# Editing a minibinder against hypoxanthine phosphoribosyltransferase

The target is hypoxanthine phosphoribosyltransferase from Bacteroidota.

Target sequence: MKKLVTAHDLTFEPFISSSDIAEKITELGKKITEKYKGKRPLFLGILNGSFVFIADLVRACDLECEIAFIRLSSYKGVKSTGKIETIYGFEINLENRHVIVVEDIVDSGRTLNYFMETLTEKKPASVELASLLLKPDALQFPIKIDYLGFEISDKFVVGYGLDYDGLCRNLKGIYQLKETP

Starting binder: MERLREAAEEAKRRGKNPMVLYDTGSDEIILFLSKSNSPESFVAHPKDLELRIFKKSELDEAVEALRRF

In silico complex, binder last:
Amino acid sequence: MKKLVTAHDLTFEPFISSSDIAEKITELGKKITEKYKGKRPLFLGILNGSFVFIADLVRACDLECEIAFIRLSSYKGVKSTGKIETIYGFEINLENRHVIVVEDIVDSGRTLNYFMETLTEKKPASVELASLLLKPDALQFPIKIDYLGFEISDKFVVGYGLDYDGLCRNLKGIYQLKETP
Amino acid sequence: MERLREAAEEAKRRGKNPMVLYDTGSDEIILFLSKSNSPESFVAHPKDLELRIFKKSELDEAVEALRRF
């Protein structure tokens, strides 16, 4: 039996279980650990939804690392809702850092593409991209995802950090929009 | 939210490494808690990293989590 979730006017059905997510993250964590051994990578999470994924991913990596977050609205020509505010945290310097950018989902890739293109201006030592989800049919920019969780359809998804109007973010798995007849 | 900042500053002085976020859409307080300290960045080790999420109504609990880790 599928367990549906309702948020406002929308209904969502289970799509990717928490156990499938955990298994994939273990796999990605092993790959990152092998490549970044001794390098102290900086995991740079893109607000708002990546914090669940980045927390689990870092815990799956057997290495010392740093975590920081950035809102893309702080970049020239990029707009974001800005729904997550930093109450206490650190300003980061990307220069000479081994940076792993962390996204929850890549769909069109427009905002992320601008960010990745301008990131080299900060002179990092290296840059790779991890994304839990990719909508390959929606992708409009040449984004290389070095650590990918799952390819999914164009359907709207929530859970595991992904929200709908601030709701559903805490769901342990990923749910997809169930269209009404 | 000044209480959260104050508690985080106290934790930093105790040699801990907190990061405190607030989600205005869900009214949630999000804590990344690491027992490893770094003056310039949030340093995480697999065994030292904890993620805690509290509702805004649970402010007292969030402050206590910052004070006790």

All structures and effects below come from comparing computed predictions, and none was measured.

## The loops and neighbouring strands

Problem 1. The binder's helical Lys12 touches target Phe90, its loop residue Pro46 meets target Arg59, and its strand residue Leu49 covers target Val58 and Arg59. Do K12S, P46L and L49H make a tighter or looser binder?

Solution. Looser, by prediction, so the start remains the template, the design each round edits. No reliable pose emerges; polar histidine may suit Leu49's greasy site poorly.

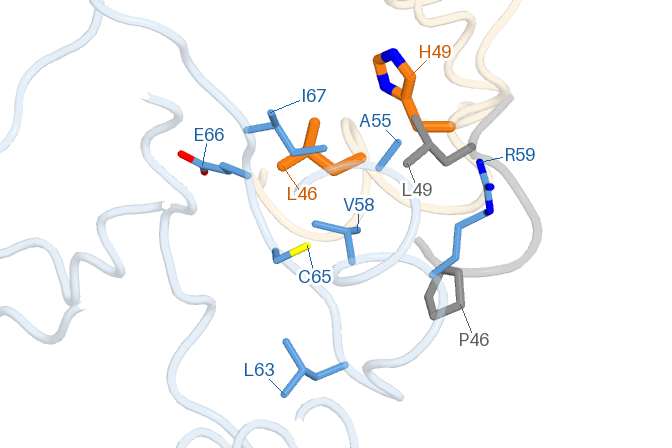
P46L and L49H overlaid on the earlier pose near target Val58 and Arg59, with old side chains gray, new ones orange and target residues blue. Only one of the repeated predictions is pictured each time, with dashes for its possible hydrogen bonds; the text counts only contacts that most of the models share.

Problem 2. In the binder's loops, Thr24 hydrogen-bonds to target Lys83's backbone and touches Glu85, while Pro46 meets target Arg59. What do T24E and P46S do to binding?

Solution. Predicted binding is enhanced, and this becomes the template. Glu24 keeps the backbone pairing despite nearing like-charged Glu85, and Ser46 still touches Arg59. Serine may relax the loop, as binder Leu49 now also reaches target Ala55 and Ile67.

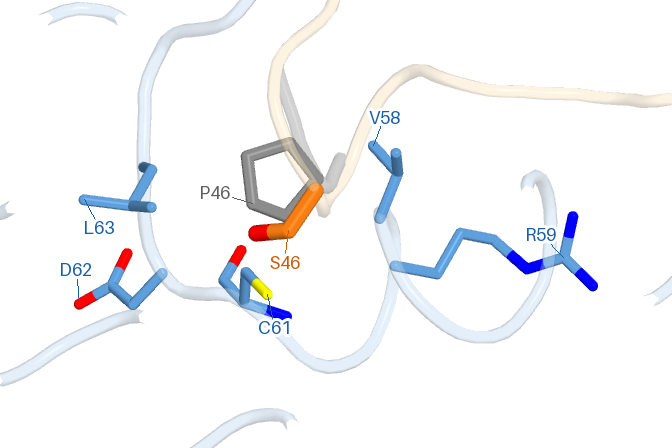
P46S beside target Arg59 and Asp62.

Problem 3. The binder's strand residue Glu28 salt-bridges target Arg169; its loop residue Phe42 touches target Ile67 and Phe90. Is E28F with F42M an improvement or a regression?

Solution. A large predicted regression. Phe28 trades the bridge for contact with target Asn170. Met42 keeps a backbone bond to Ile67 but stops packing against it, suggesting the ring fits better.

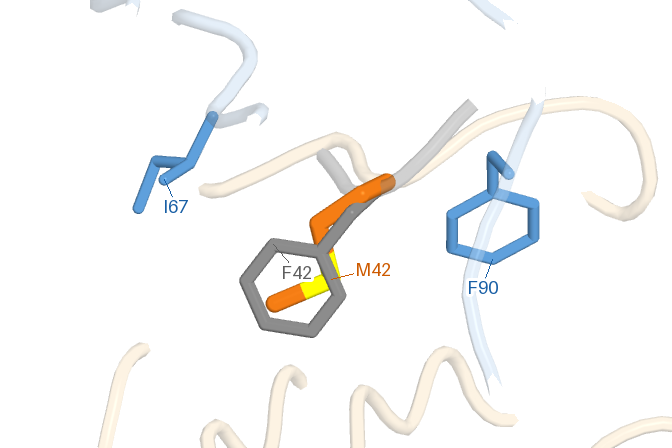
F42M beside target Ile67 and Phe90.

Problem 4. In the binder's loop, Glu40 grazes target Phe90 and His45 touches target Leu63 and Glu64. Is the E40D, H45K variant at least as good as the template?

Solution. Yes, it surpasses the template in predicted binding and replaces it. Asp40 stays peripheral, while Lys45 rests against Glu64, where opposite charges plausibly help.

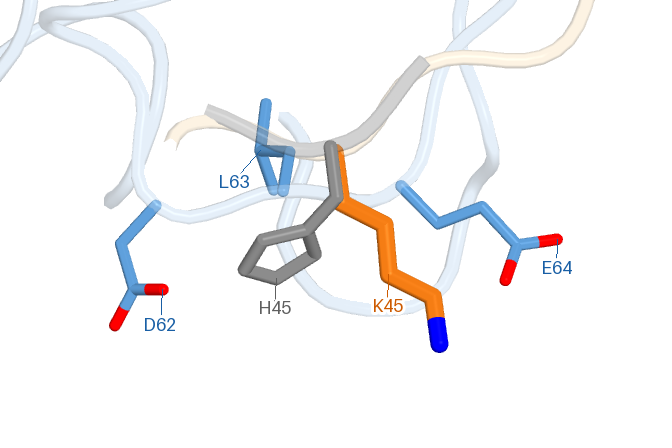
H45K beside target Leu63 and Glu64.

## The paired strand

Problem 5. On the binder's first strand, Val20 pairs with target Ile87 and Tyr88, and Asp23 salt-bridges target Arg169. Binder Leu49 contacts target Ala55, Val58, Arg59 and Ile67. Are V20T, D23E and L49Y a gain or a loss?

Solution. Seemingly a large loss, with no dependable pose predicted. Tyrosine may crowd the target helix, though the other edits could also disturb the paired strand.

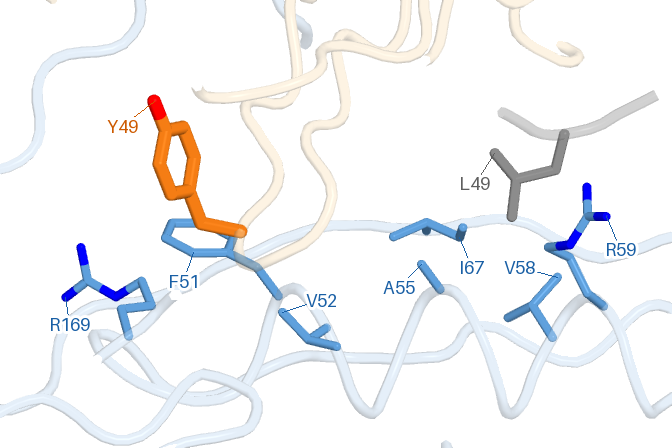
L49Y overlaid on the earlier pose near target Ala55, Val58 and Ile67.

Problem 6. The binder's strand residue Pro18 rests on target Tyr88; its loop residue Ser38 skims target Arg40 and Phe90. Are P18L and S38Q worth making?

Solution. Probably not; binding is predicted to fall sharply. Leu18 still touches Tyr88 and Gln38 remains marginal, so the contacts do not explain the drop.

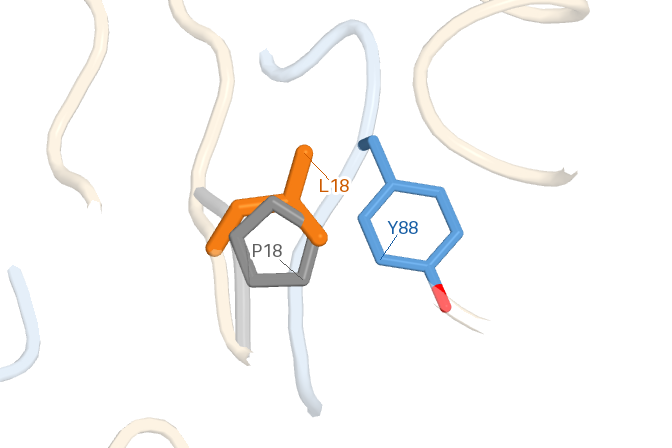
P18L beside target Tyr88.

## The long loop and flanking helices

Problem 7. Binder Asp23 salt-bridges target Arg169. In the binder's loop, Ala44 pairs with target Cys65 and Lys45 touches target Glu64. Do D23Q, A44V and K45L tighten or loosen binding?

Solution. They loosen predicted binding. The loop residues keep those contacts, but Gln23 forms no salt bridge and binder Phe42 loses its backbone bond to target Ile67. Removing two complementary charges may contribute.

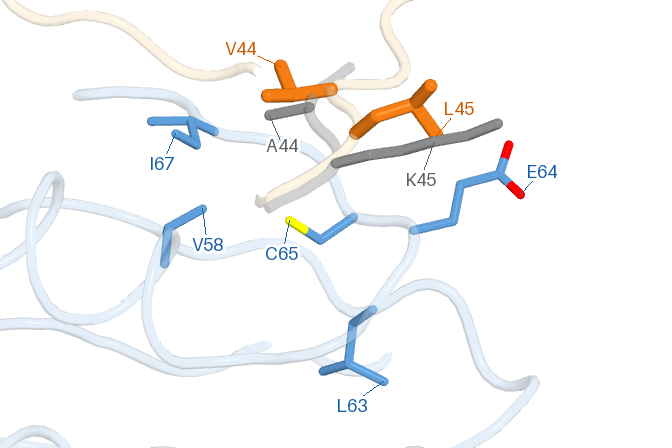
A44V and K45L beside target Glu64 and Cys65.

Problem 8. Binder Lys45 and Ser46 touch target Glu64 and Arg59, respectively. What is the consequence of K45Y with S46P?

Solution. Greatly reduced predicted binding, although Tyr45 hydrogen-bonds to Glu64 and Pro46 adds contact with target Asp62. Lost charge or a stiffer loop may outweigh these additions.

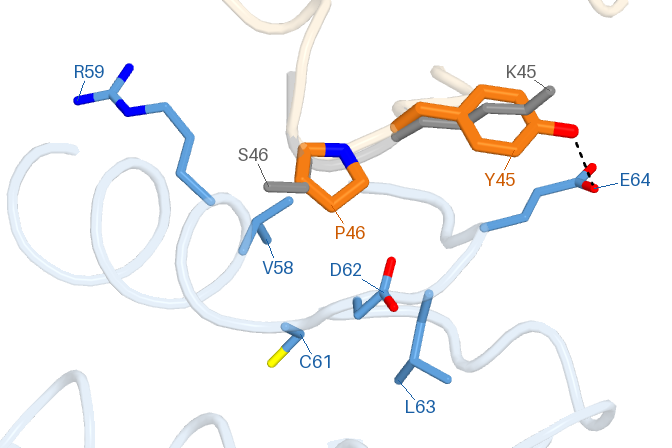
K45Y and S46P near target Arg59, Asp62 and Glu64.

Problem 9. The binder's helical Arg5 hydrogen-bonds to target Ile87's backbone, its strand residue Asn17 grazes target Phe90, and its Ala44 pairs with target Cys65. Are R5Y, N17L and A44L an improvement or a regression?

Solution. Neither; predicted binding is on par, and the template stays. Tyr5 lies against target Ile87 and Tyr88, Leu44 reaches target Ile67, and Leu17 makes no lasting contact. New packing may offset lost hydrogen bonds.

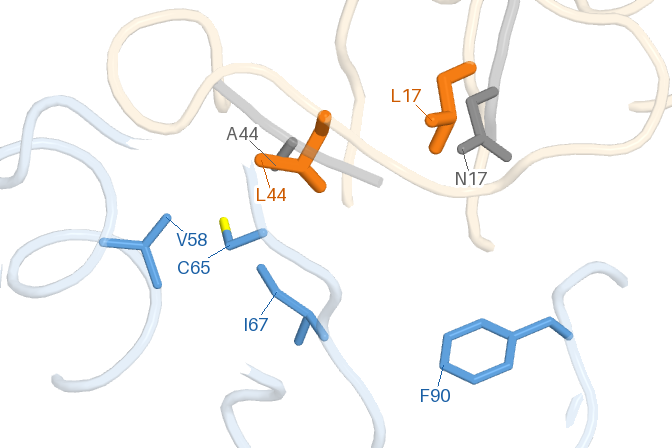
A44L and N17L with target Cys65, Ile67 and Phe90.

Problem 10. The binder's helical Ala8 touches target Tyr88, and its Leu49 sits between the target helix and Ile67. Does A8E with L49Y at least match the template?

Solution. No, it is predicted to fall far short, without a trustworthy pose. Either larger side chain could overfill a snug site.

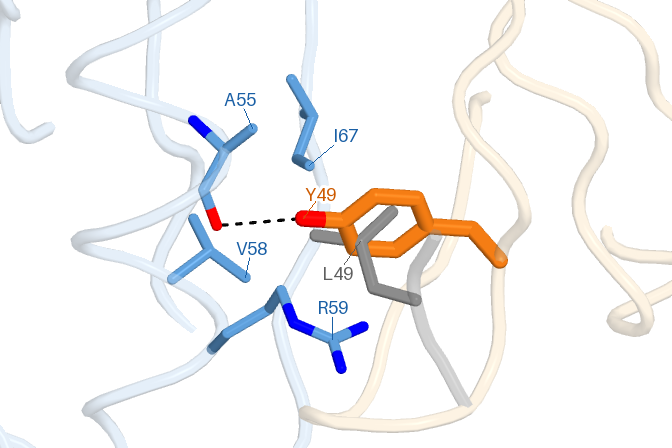
L49Y with target Ala55, Val58, Arg59 and Ile67.

Problem 11. Binder Ser38 skims target Arg40 and Phe90, while binder Phe42 pairs with target Ile67 and lies against it and Phe90. Are S38G and F42P a gain or a loss?

Solution. A large predicted loss. Gly38 has no stable contact and Pro42 touches only target Glu66. Proline lacks both an amide hydrogen and an aromatic ring, probably costing pairing and packing together.

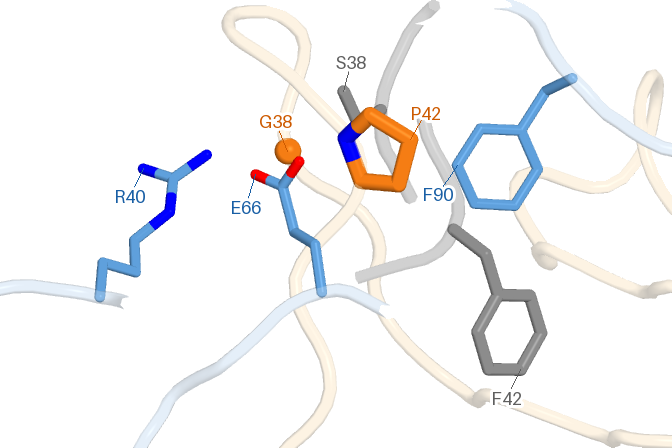
F42P and S38G near target Arg40, Glu66 and Phe90, with the old binder overlaid on the new pose.

Problem 12. Binder Asn17 grazes target Phe90, Glu28 salt-bridges target Arg169, and loop residue Ser41 hydrogen-bonds to target Glu66. Are N17S, E28M and S41A worth making?

Solution. Probably, yes. A gain is predicted, and this becomes the template. Met28 and Ala41 lie against Arg169 and Glu66, respectively, while Ser17 has no persistent contact. Perhaps the polar bonds scarcely repaid the cost of shedding water.

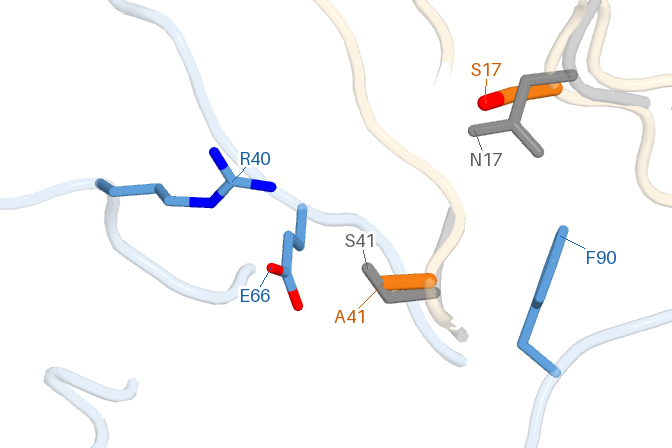
S41A and N17S with target Arg40, Glu66 and Phe90.

## The hydrophobic centre and its rim

Problem 13. On the binder's strands, Leu21 touches target Phe69, Ile84 and Thr86, and Phe32 touches target Phe51, Ile54, Ala55 and Phe69. Is the L21A, F32Y variant tighter or looser?

Solution. Much looser, by prediction. Tyr32 adds a hydrogen bond to Phe51's backbone, but Ala21 hardly reaches the target. A cavity, a buried hydroxyl or both could be responsible.

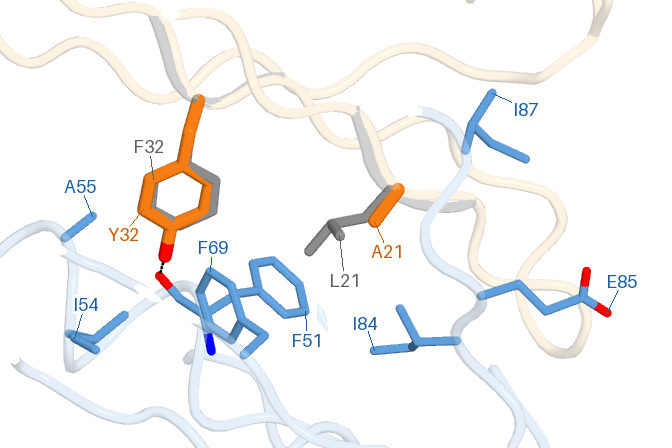
L21A and F32Y among target Phe51, Phe69 and Ile84.

Problem 14. Binder Pro18 touches target Tyr88, and loop residue Val43 touches target Glu64. Are P18S and V43L an improvement or a regression?

Solution. Neither; predicted binding is about level, and the template stays. Ser18 only brushes the target, while Leu43 keeps the Glu64 contact. Added packing by binder Met19 and Ala44 may compensate.

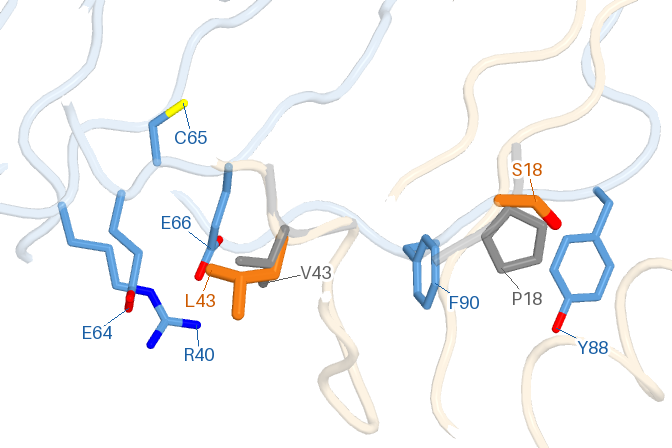
V43L and P18S with target Glu64 and Tyr88.

Problem 15. Binder Lys45 meets target Glu64, and Ser46 meets target Arg59. How do K45E and S46H affect binding?

Solution. Predicted binding is reduced. His46 hydrogen-bonds to target Asp62, but Glu45 loses contact with Glu64, plausibly through charge repulsion.

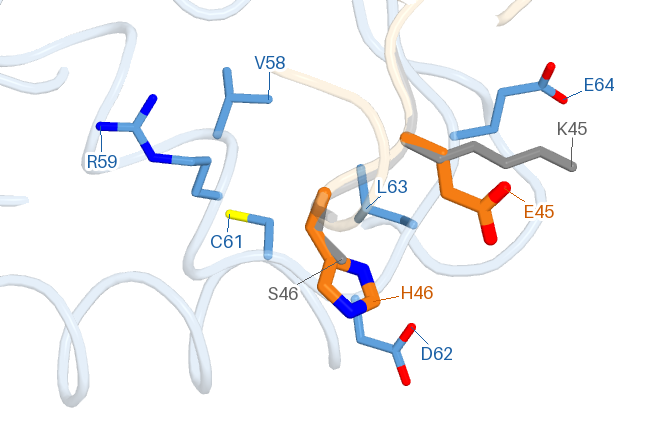
K45E and S46H near target Asp62 and Glu64.

Problem 16. Binder Ala8 touches target Tyr88, Glu24 pairs with target Lys83, and Asp40 grazes target Phe90 and Glu91. Does the A8L, E24Y, D40M variant at least equal the template?

Solution. No, predicted binding falls far short, and the pose is uncertain. Bulk at position 8 is again a suspect, though no round isolates it.

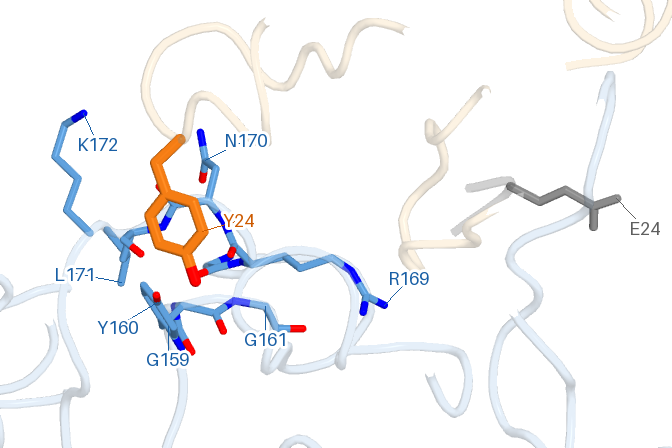
E24Y overlaid on the earlier pose near target Tyr160, Arg169 and Asn170.

Problem 17. In the binder's loop, Pro39 grazes target Phe90, Ala44 pairs with target Cys65, and Ser46 touches target Arg59. Are P39L, A44I and S46P worth making?

Solution. Probably not; a steep fall is predicted. Leu39 makes no lasting contact, though Ile44 reaches target Ile67 and Pro46 adds target Cys61 and Leu63. As in round 8, proline may constrain the loop unfavourably.

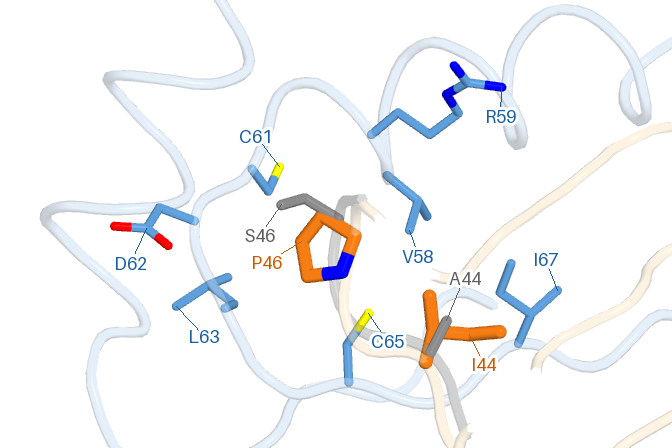
S46P and A44I near target Arg59, Leu63 and Ile67.

## The whole interface

The best design comes from round 12. It carries N17S, T24E, E28M, E40D, S41A, H45K and P46S, and is predicted to bind far better than the start.

Final binder: MERLREAAEEAKRRGKSPMVLYDEGSDMIILFLSKSNSPDAFVAKSKDLELRIFKKSELDEAVEALRRF

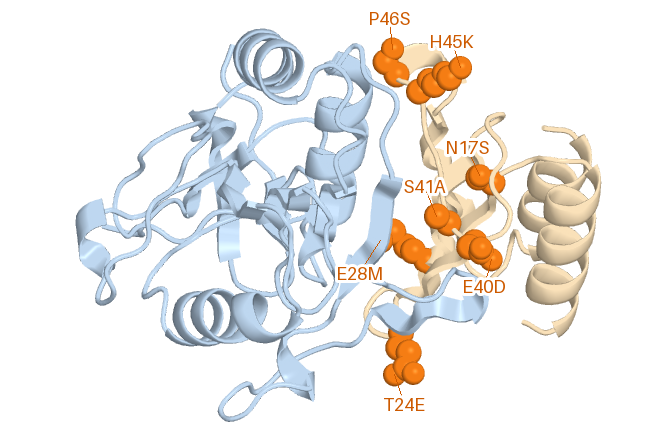
The final complex, with the target pale blue, the binder pale orange and changed side chains as orange spheres.

The predictions favour backbone pairing along two target edges: binder positions 20, 22 and 24 with the stretch from Lys83 to Tyr88, and positions 42 and 44 with Ile67 and Cys65. Hydrophobic packing comes from binder Leu21, Phe32, Phe42 and Leu49, with small Ala8 against target Tyr88.

Around that centre, they favour a binder with Asp23 facing target Arg169, Lys45 facing target Glu64, and serine at 46, while positions 28 and 41 can do without polar bonds. They disfavour proline at 42 or 46, rings at 49, bulk at 8, and shrinking Leu21 while adding a hydroxyl at 32. Because every round combines edits, each single-position preference remains an inference.